Biochemist: An arginine stands out in this site, a long charged side chain among leucines. The target is an RNA polymerase sigma-70 region 4 domain-containing protein from Candidatus Jorgensenbacteria: MSKTSRKNFDGEFRKEIWKVFWAEIARARKTGPAGFLSRFLTEEERIVLEKRLAALYFLKRGESLRETGKKADVAKKTVIFIKRGLKQLNYKRRVYSKTPGKSKLKQ

The starting minibinder, our first parent sequence, is: SREAIRYAIIAIAFAPIVAGNPDEANSEFTRLLRDDMTIQLMEYRKSASGPEAELIDAAISQLLALAEEEEEEEEQ

Structure prediction before any mutation:
Amino acid sequence: MSKTSRKNFDGEFRKEIWKVFWAEIARARKTGPAGFLSRFLTEEERIVLEKRLAALYFLKRGESLRETGKKADVAKKTVIFIKRGLKQLNYKRRVYSKTPGKSKLKQ
Amino acid sequence: SREAIRYAIIAIAFAPIVAGNPDEANSEFTRLLRDDMTIQLMEYRKSASGPEAELIDAAISQLLALAEEEEEEEEQ
């Protein structure tokens, strides 16, 4: 019995997929982050992303949940999620900084 | 999920694209995008396992490293 699909994903096939992906990234370098994202996101995904970025922008500036939701045109639940995500991000960055040795130690 | 894997791939590509566009590396758009991707991936990680979780973890680590590098530059 062969398990080719799983082995393909976890082995040599993953290497080939990454080579194709990096070739596409090399092509995208001339267009920058925005141009790259427009190539990989659908129109719907891009609109949702833009609203999330706006919400993040206003939250970082200290706007209230209500004002952020109104200005970014997102539901209050989404604003709350993003705000909680910011707290988690700050915590994870602290943990990452406190364990710098994994990659540096192998140098 | 398929959406989580797609987002992880985009996040992994983000760092070299930023490196190739230094004028955009310190932009507020680039910082917001980096943070948004990290937040979304952290949420997807909660329900991920196996190869999906490994990919998401790699993407998060790359984004965290990019953020740490940028913080050091701002302090100087």

Structural biologist: That is the target's Arg52, which forms a salt bridge with binder Asp36. Computation, not measurement, supplies every structure here and every verdict on binding.

Biochemist: Is the binder's Q40D/P51K/S61M candidate predicted to bind worse than the parent sequence?

Structural biologist: Yes, worse. In helix 2, Asp40 turns packing against target Arg52 into a salt bridge. In helix 3, Met61 settles on target Tyr96, while position 51 stays clear. But binder Arg6 and Tyr7 lose their polar contacts, which may outweigh those gains.

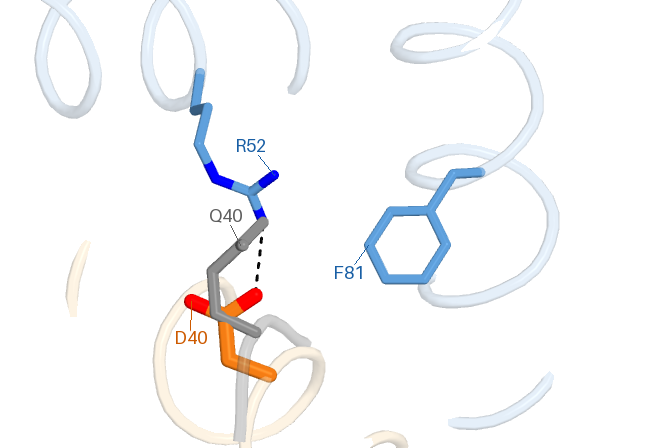
Q40D beside target Arg52 and Phe81, with the old side chain gray, the new one orange and target residues blue. The close-ups each come from a single predicted structure, whose polar contacts are dashed; only those that persist from model to model count as bonds in the text.

Biochemist: Is I39V/M42E predicted to be an improvement?

Structural biologist: No, a large step backward, with no reliable pose. In helix 2, Ile39 normally covers target Phe81, Gly85 and Leu86, and Met42 lies against target Gln88, Leu89 and Lys92. Shortening one and charging the other probably weakens this largely nonpolar packing.

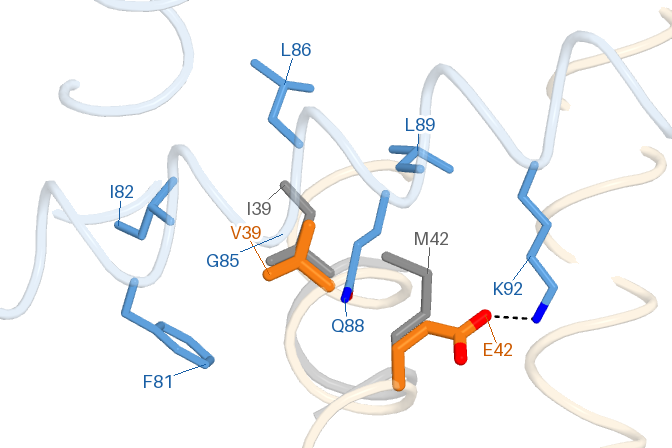
I39V/M42E near target Phe81, Leu86, Leu89 and Lys92.

Biochemist: After I9L/A13G, is binding expected to be more or less avid?

Structural biologist: Apparently neither. In helix 1, Leu9 keeps target Phe21 and adds Trp18, while Gly13 only grazes target Ile25 and Phe36, where alanine packs. The changes may offset each other.

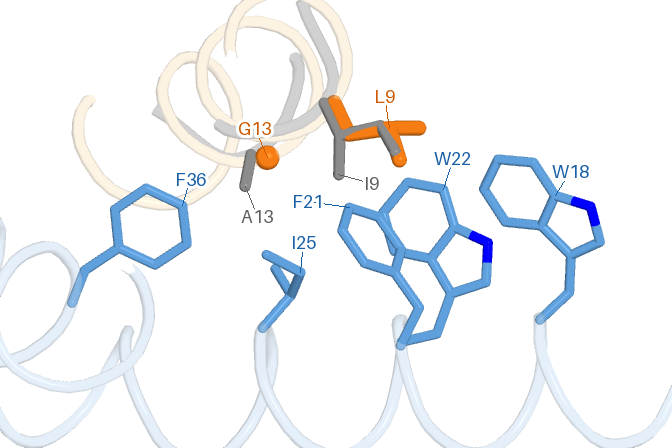
I9L/A13G with target Trp18, Phe21, Ile25 and Phe36.

Biochemist: Does I17L/L33D bind worse in the model?

Structural biologist: Yes, far worse, and its placement is uncertain. The parent's Ile17, in helix 1, contacts target Ile25, Gly32, Pro33 and Phe36; its Leu33, in helix 2, meets target Leu37 and Leu49. A charge between leucines is the likelier problem, though the edits come together.

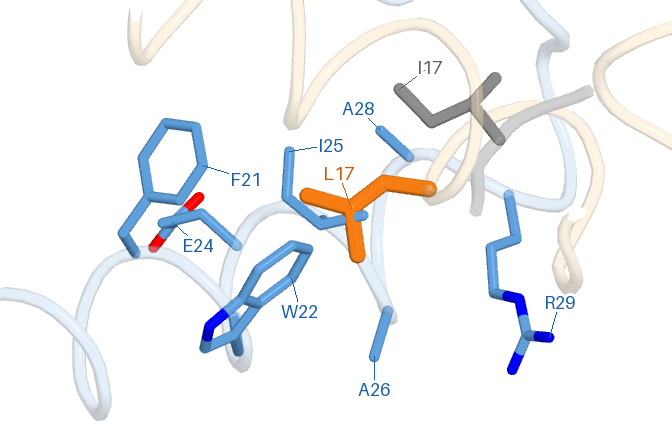
I17L laid onto the earlier design's pose, near target Ile25, Ala28 and Arg29.

Biochemist: Would N21Y/E71N be a predicted improvement?

Structural biologist: No, roughly equal. The loop's Tyr21 extends asparagine's backbone hydrogen bonding from target Arg29 to Lys30 and Thr31, and adds packing. In helix 3, Asn71 gives up the salt bridge to target Arg93, perhaps cancelling that gain.

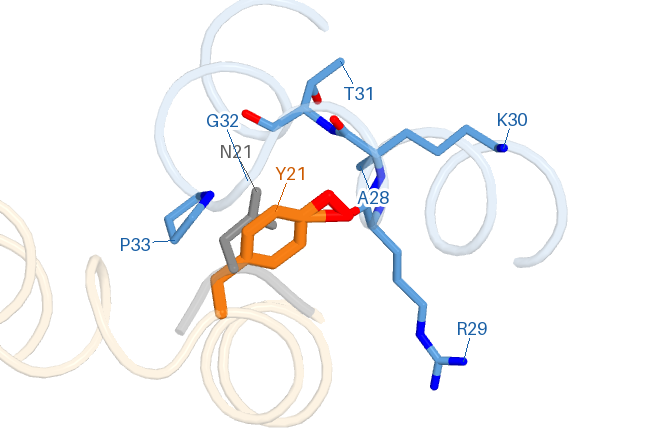
N21Y along target Arg29, Lys30, Thr31 and Pro33.

Biochemist: Does R6Y/N21D make modelled binding tighter or looser?

Structural biologist: It looks unchanged. In helix 1, Tyr6 keeps the hydrogen bond to target Phe40's backbone and trades the salt bridge with target Glu45 for packing on Phe40. Asp21 lets go of target Arg29, and binder Tyr7 of target Arg52, so those bonds seem dispensable.

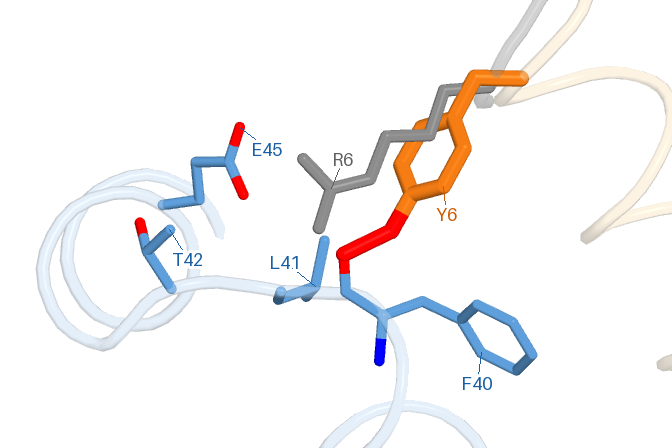
R6Y beside target Phe40 and Glu45.

Biochemist: Is I9S/P51E expected to be worse?

Structural biologist: No, equivalent. Small, polar Ser9 loses isoleucine's contact with target Phe21, and position 51 still makes no lasting contact. Packing at position 9 appears optional.

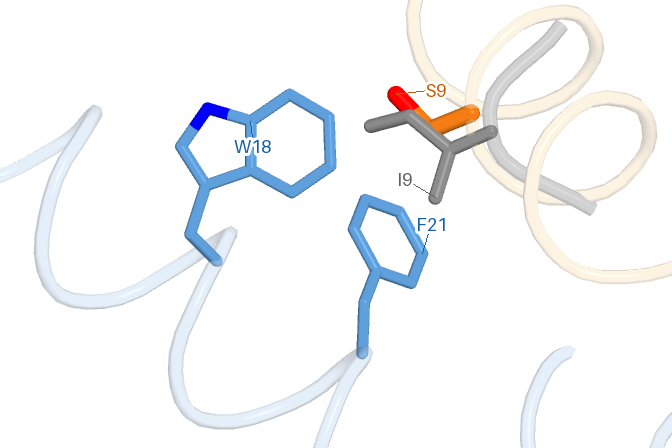
I9S near target Trp18 and Phe21.

Biochemist: Do the predictions make R6N/I39K/L55E an improvement?

Structural biologist: No, a major setback, without a trustworthy pose. Arg6 has already proved replaceable, and Leu55 in helix 3 lies off the interface. I suspect Lys39, which would bring a charge to target Phe81 and Leu86, but it is not isolated.

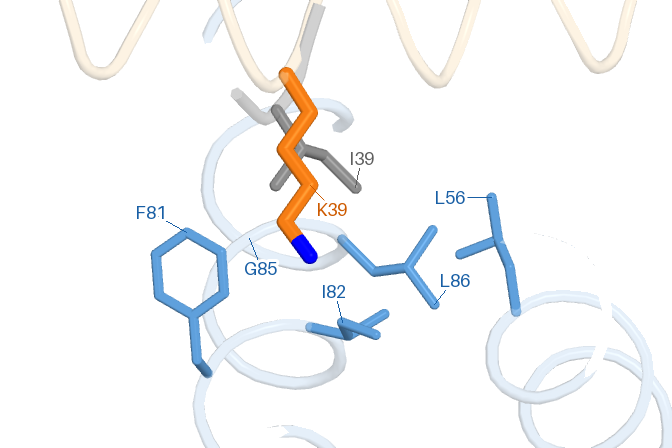
I39K laid onto the earlier design's pose, near target Phe81, Gly85 and Leu86.

Biochemist: With I17S/E24G/L64F, does predicted avidity rise or fall?

Structural biologist: It holds about level. Ser17 abandons isoleucine's packing, the loop's Gly24 leaves target Pro33, and binder Asn21 loses its hydrogen bond. In helix 3, the larger Phe64 adds target Lys92 to Arg93 and Tyr96, possibly compensating.

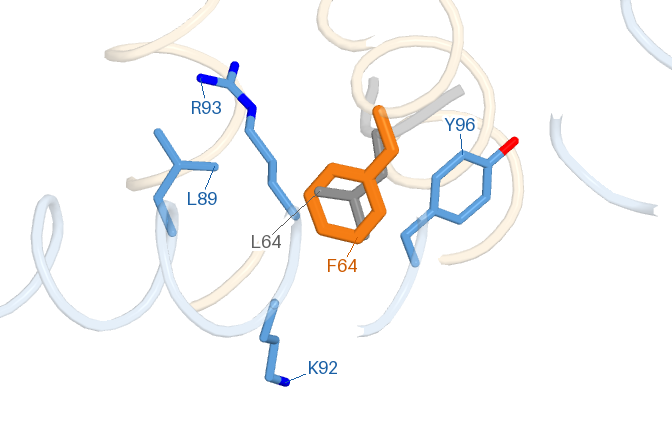
L64F against target Lys92, Arg93 and Tyr96.

Biochemist: Is I17L/E68D computed to bind worse?

Structural biologist: No, about the same. Leu17 retains target Ile25 and Phe36, swapping Gly32 and Pro33 for Ala28 and Arg29. In helix 3, Asp68 keeps target Tyr96 and adds Ser97. Tolerance of Leu17 here points to L33D as the earlier culprit.

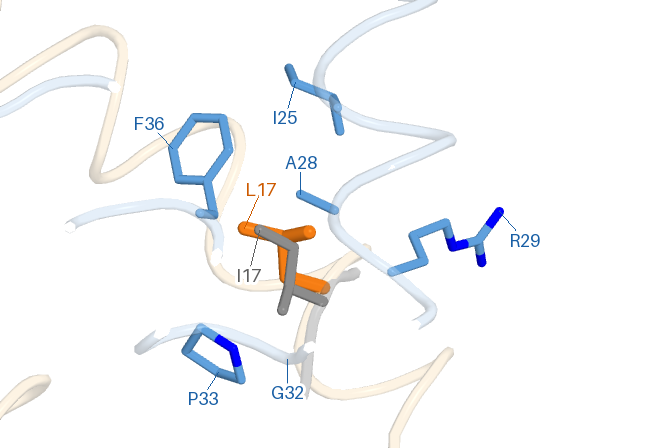
I17L among target Ile25, Ala28, Arg29 and Phe36.

Biochemist: Does I17T/F29L/L32F improve on the parent sequence in the model?

Structural biologist: No, it falls far behind, with no dependable pose. In helix 2, Phe29 ordinarily rests on target Leu53, and Leu32 on target Leu56, Tyr57 and Lys60. Since position 17 accepts even serine, reshaping this hydrophobic pair is the more plausible cause.

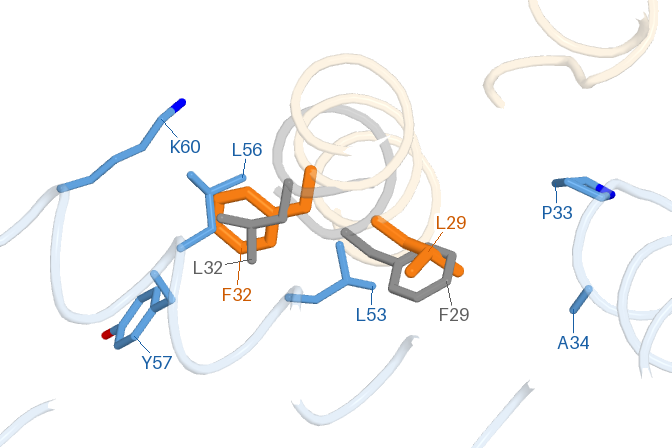
F29L/L32F near target Leu53, Leu56, Tyr57 and Lys60.

Biochemist: After R6H/E24D/E54L, is the predicted grip stronger or weaker?

Structural biologist: Neither, it seems. His6 merely brushes target Phe40, dropping arginine's hydrogen bond and salt bridge. Asp24 stays on target Pro33, and position 54 in helix 3 remains out of contact. Again, Arg6 looks nonessential.

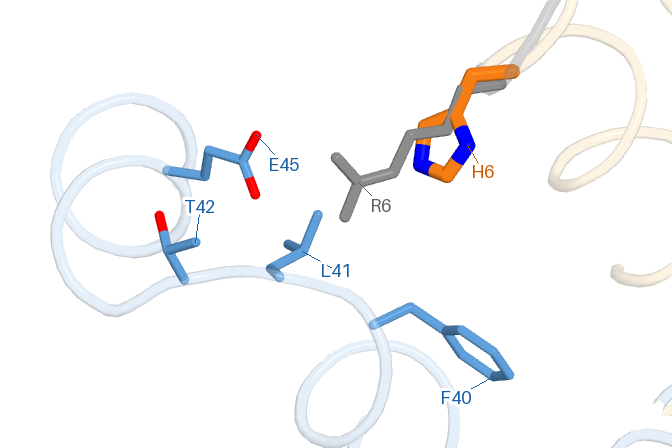
R6H near target Phe40 and Glu45.

Biochemist: Is L33V/L64F/E68R predicted to be worse?

Structural biologist: No, it is better, and becomes the parent sequence. Val33 keeps target Leu37 and exchanges Leu49 for Leu53. Phe64 leaves target Arg93 to lie across Leu89, Lys92 and Tyr96, while Arg68 leaves target Tyr96 and skims Ser97. Binder Phe14, Val18 and Phe29 gain packing as Ile10 loses some. A better hydrophobic fit may explain it, but no single edit earns the credit.

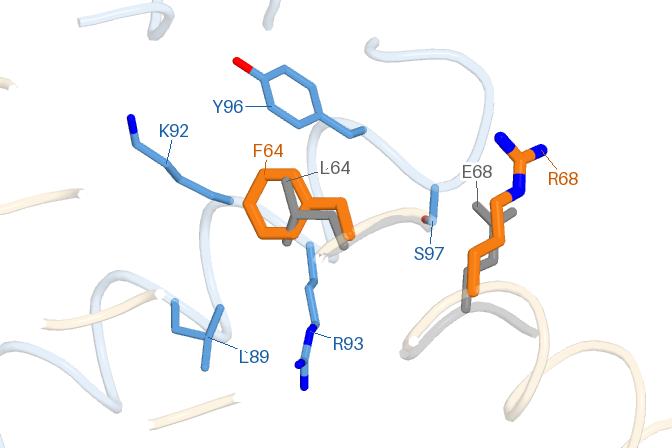
L64F/E68R with target Leu89, Lys92, Tyr96 and Ser97.

Biochemist: Is I17P/F29L a modelled improvement on this new parent?

Structural biologist: No, a step backward. Pro17 sheds isoleucine's broad packing, just touching target Arg29, and may distort helix 1. Leu29 scarcely reaches target Leu53, whereas phenylalanine also covers Ala34 and Leu37. Binder Arg6 and Asn21 lose their hydrogen bonds too.

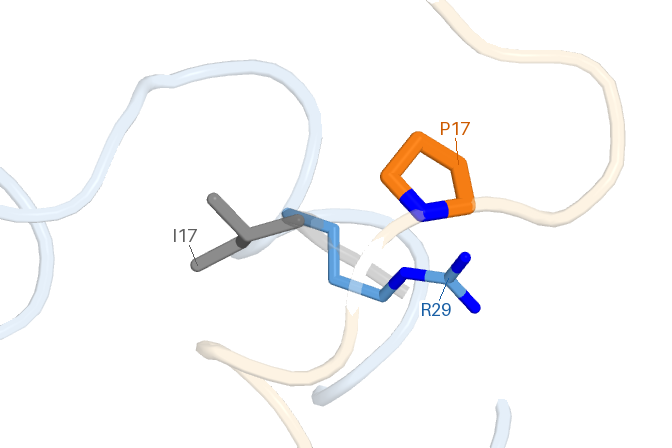
I17P near target Arg29, with the old binder laid onto the new pose.

Biochemist: Should E24M/R34D/A67Q bind more or less avidly, by prediction?

Structural biologist: Much less avidly, with no convincing pose. In the parent, Glu24 touches target Pro33, while Arg34 in helix 2 and Ala67 in helix 3 adjoin target Arg93. Asp34 ought to relieve charge repulsion, so the contacts don't explain this result.

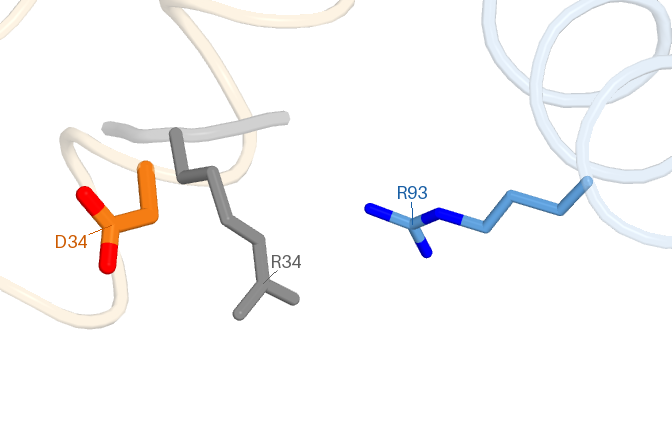
R34D laid onto the earlier design's pose, beside target Arg93.

Biochemist: Is E28D/L32I/F64L expected to bind worse?

Structural biologist: Yes, far worse. In helix 2, the shorter Asp28 loses target Tyr57 and the salt bridge to target Arg61. Ile32 trades target Lys60 for Leu53, which binder Phe29 no longer reaches. Leu64 shifts from target Leu89 back to Arg93. Helix 2 probably fits less well, though the blame cannot be divided.

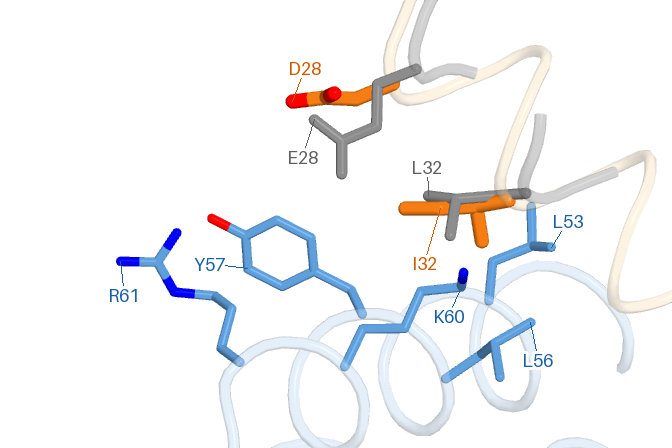
E28D/L32I with target Leu53, Tyr57, Lys60 and Arg61.

Biochemist: Is A13G/E70A predicted to be an improvement?

Structural biologist: Yes, an improvement, and both edits are kept. Gly13 only lightly touches target Phe21, Ile25 and Phe36, replacing alanine's packing, and position 70 in helix 3 stays off the interface. Binder Phe29 gains target Pro33, while binder Glu28 loses its salt bridge. Glycine might let helix 1 settle differently, but its earlier candidate shows no gain, so the cause is unclear.

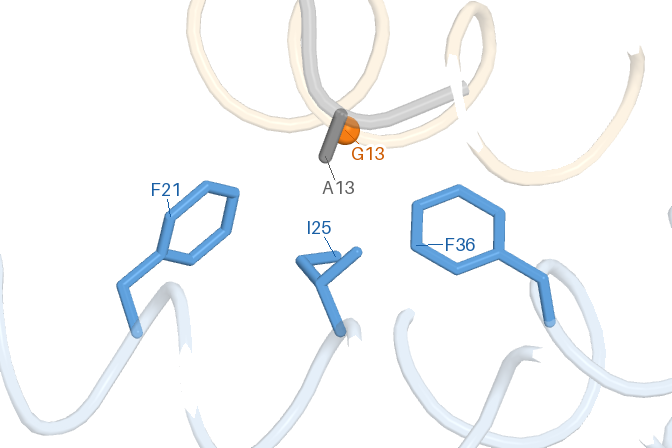
A13G facing target Phe21, Ile25 and Phe36.

Biochemist: Which design is best overall?

Structural biologist: The one carrying A13G/L33V/L64F/E68R/E70A, predicted to bind far better than the start, with a confidently modelled interface: SREAIRYAIIAIGFAPIVAGNPDEANSEFTRLVRDDMTIQLMEYRKSASGPEAELIDAAISQLFALAREAEEEEEQ

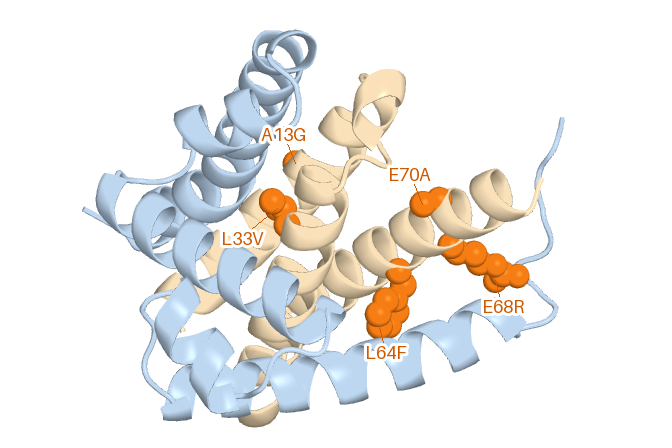
The final complex, target pale blue and binder pale orange, with side chains that differ from the start as orange spheres.

Biochemist: What does this target want from a binder?

Structural biologist: The predictions favor a hydrophobic face on helix 2, though the evidence comes from combined edits. That means Phe29 and a small nonpolar residue such as Val33 against target Leu37 and Leu53, Leu32 on target Leu56 and Tyr57, Ile39 on target Phe81 and Leu86, and Met42 on target Leu89. Binder Asp35 and Asp36, never varied, pair with target Lys60 and Arg52 respectively.

The best model also sets binder Phe14 and Ile17 against target Pro33 and Phe36, beside a tiny residue at 13. It places aromatic Phe64 on target Tyr96, with Arg68 hydrogen bonding to the nearby target backbone. Binder positions 6, 9 and 21 look permissive. The predictions argue against charges at 33, 39 or 42, proline at 17, and shrinking or reshaping the side chains at 28, 29 and 32.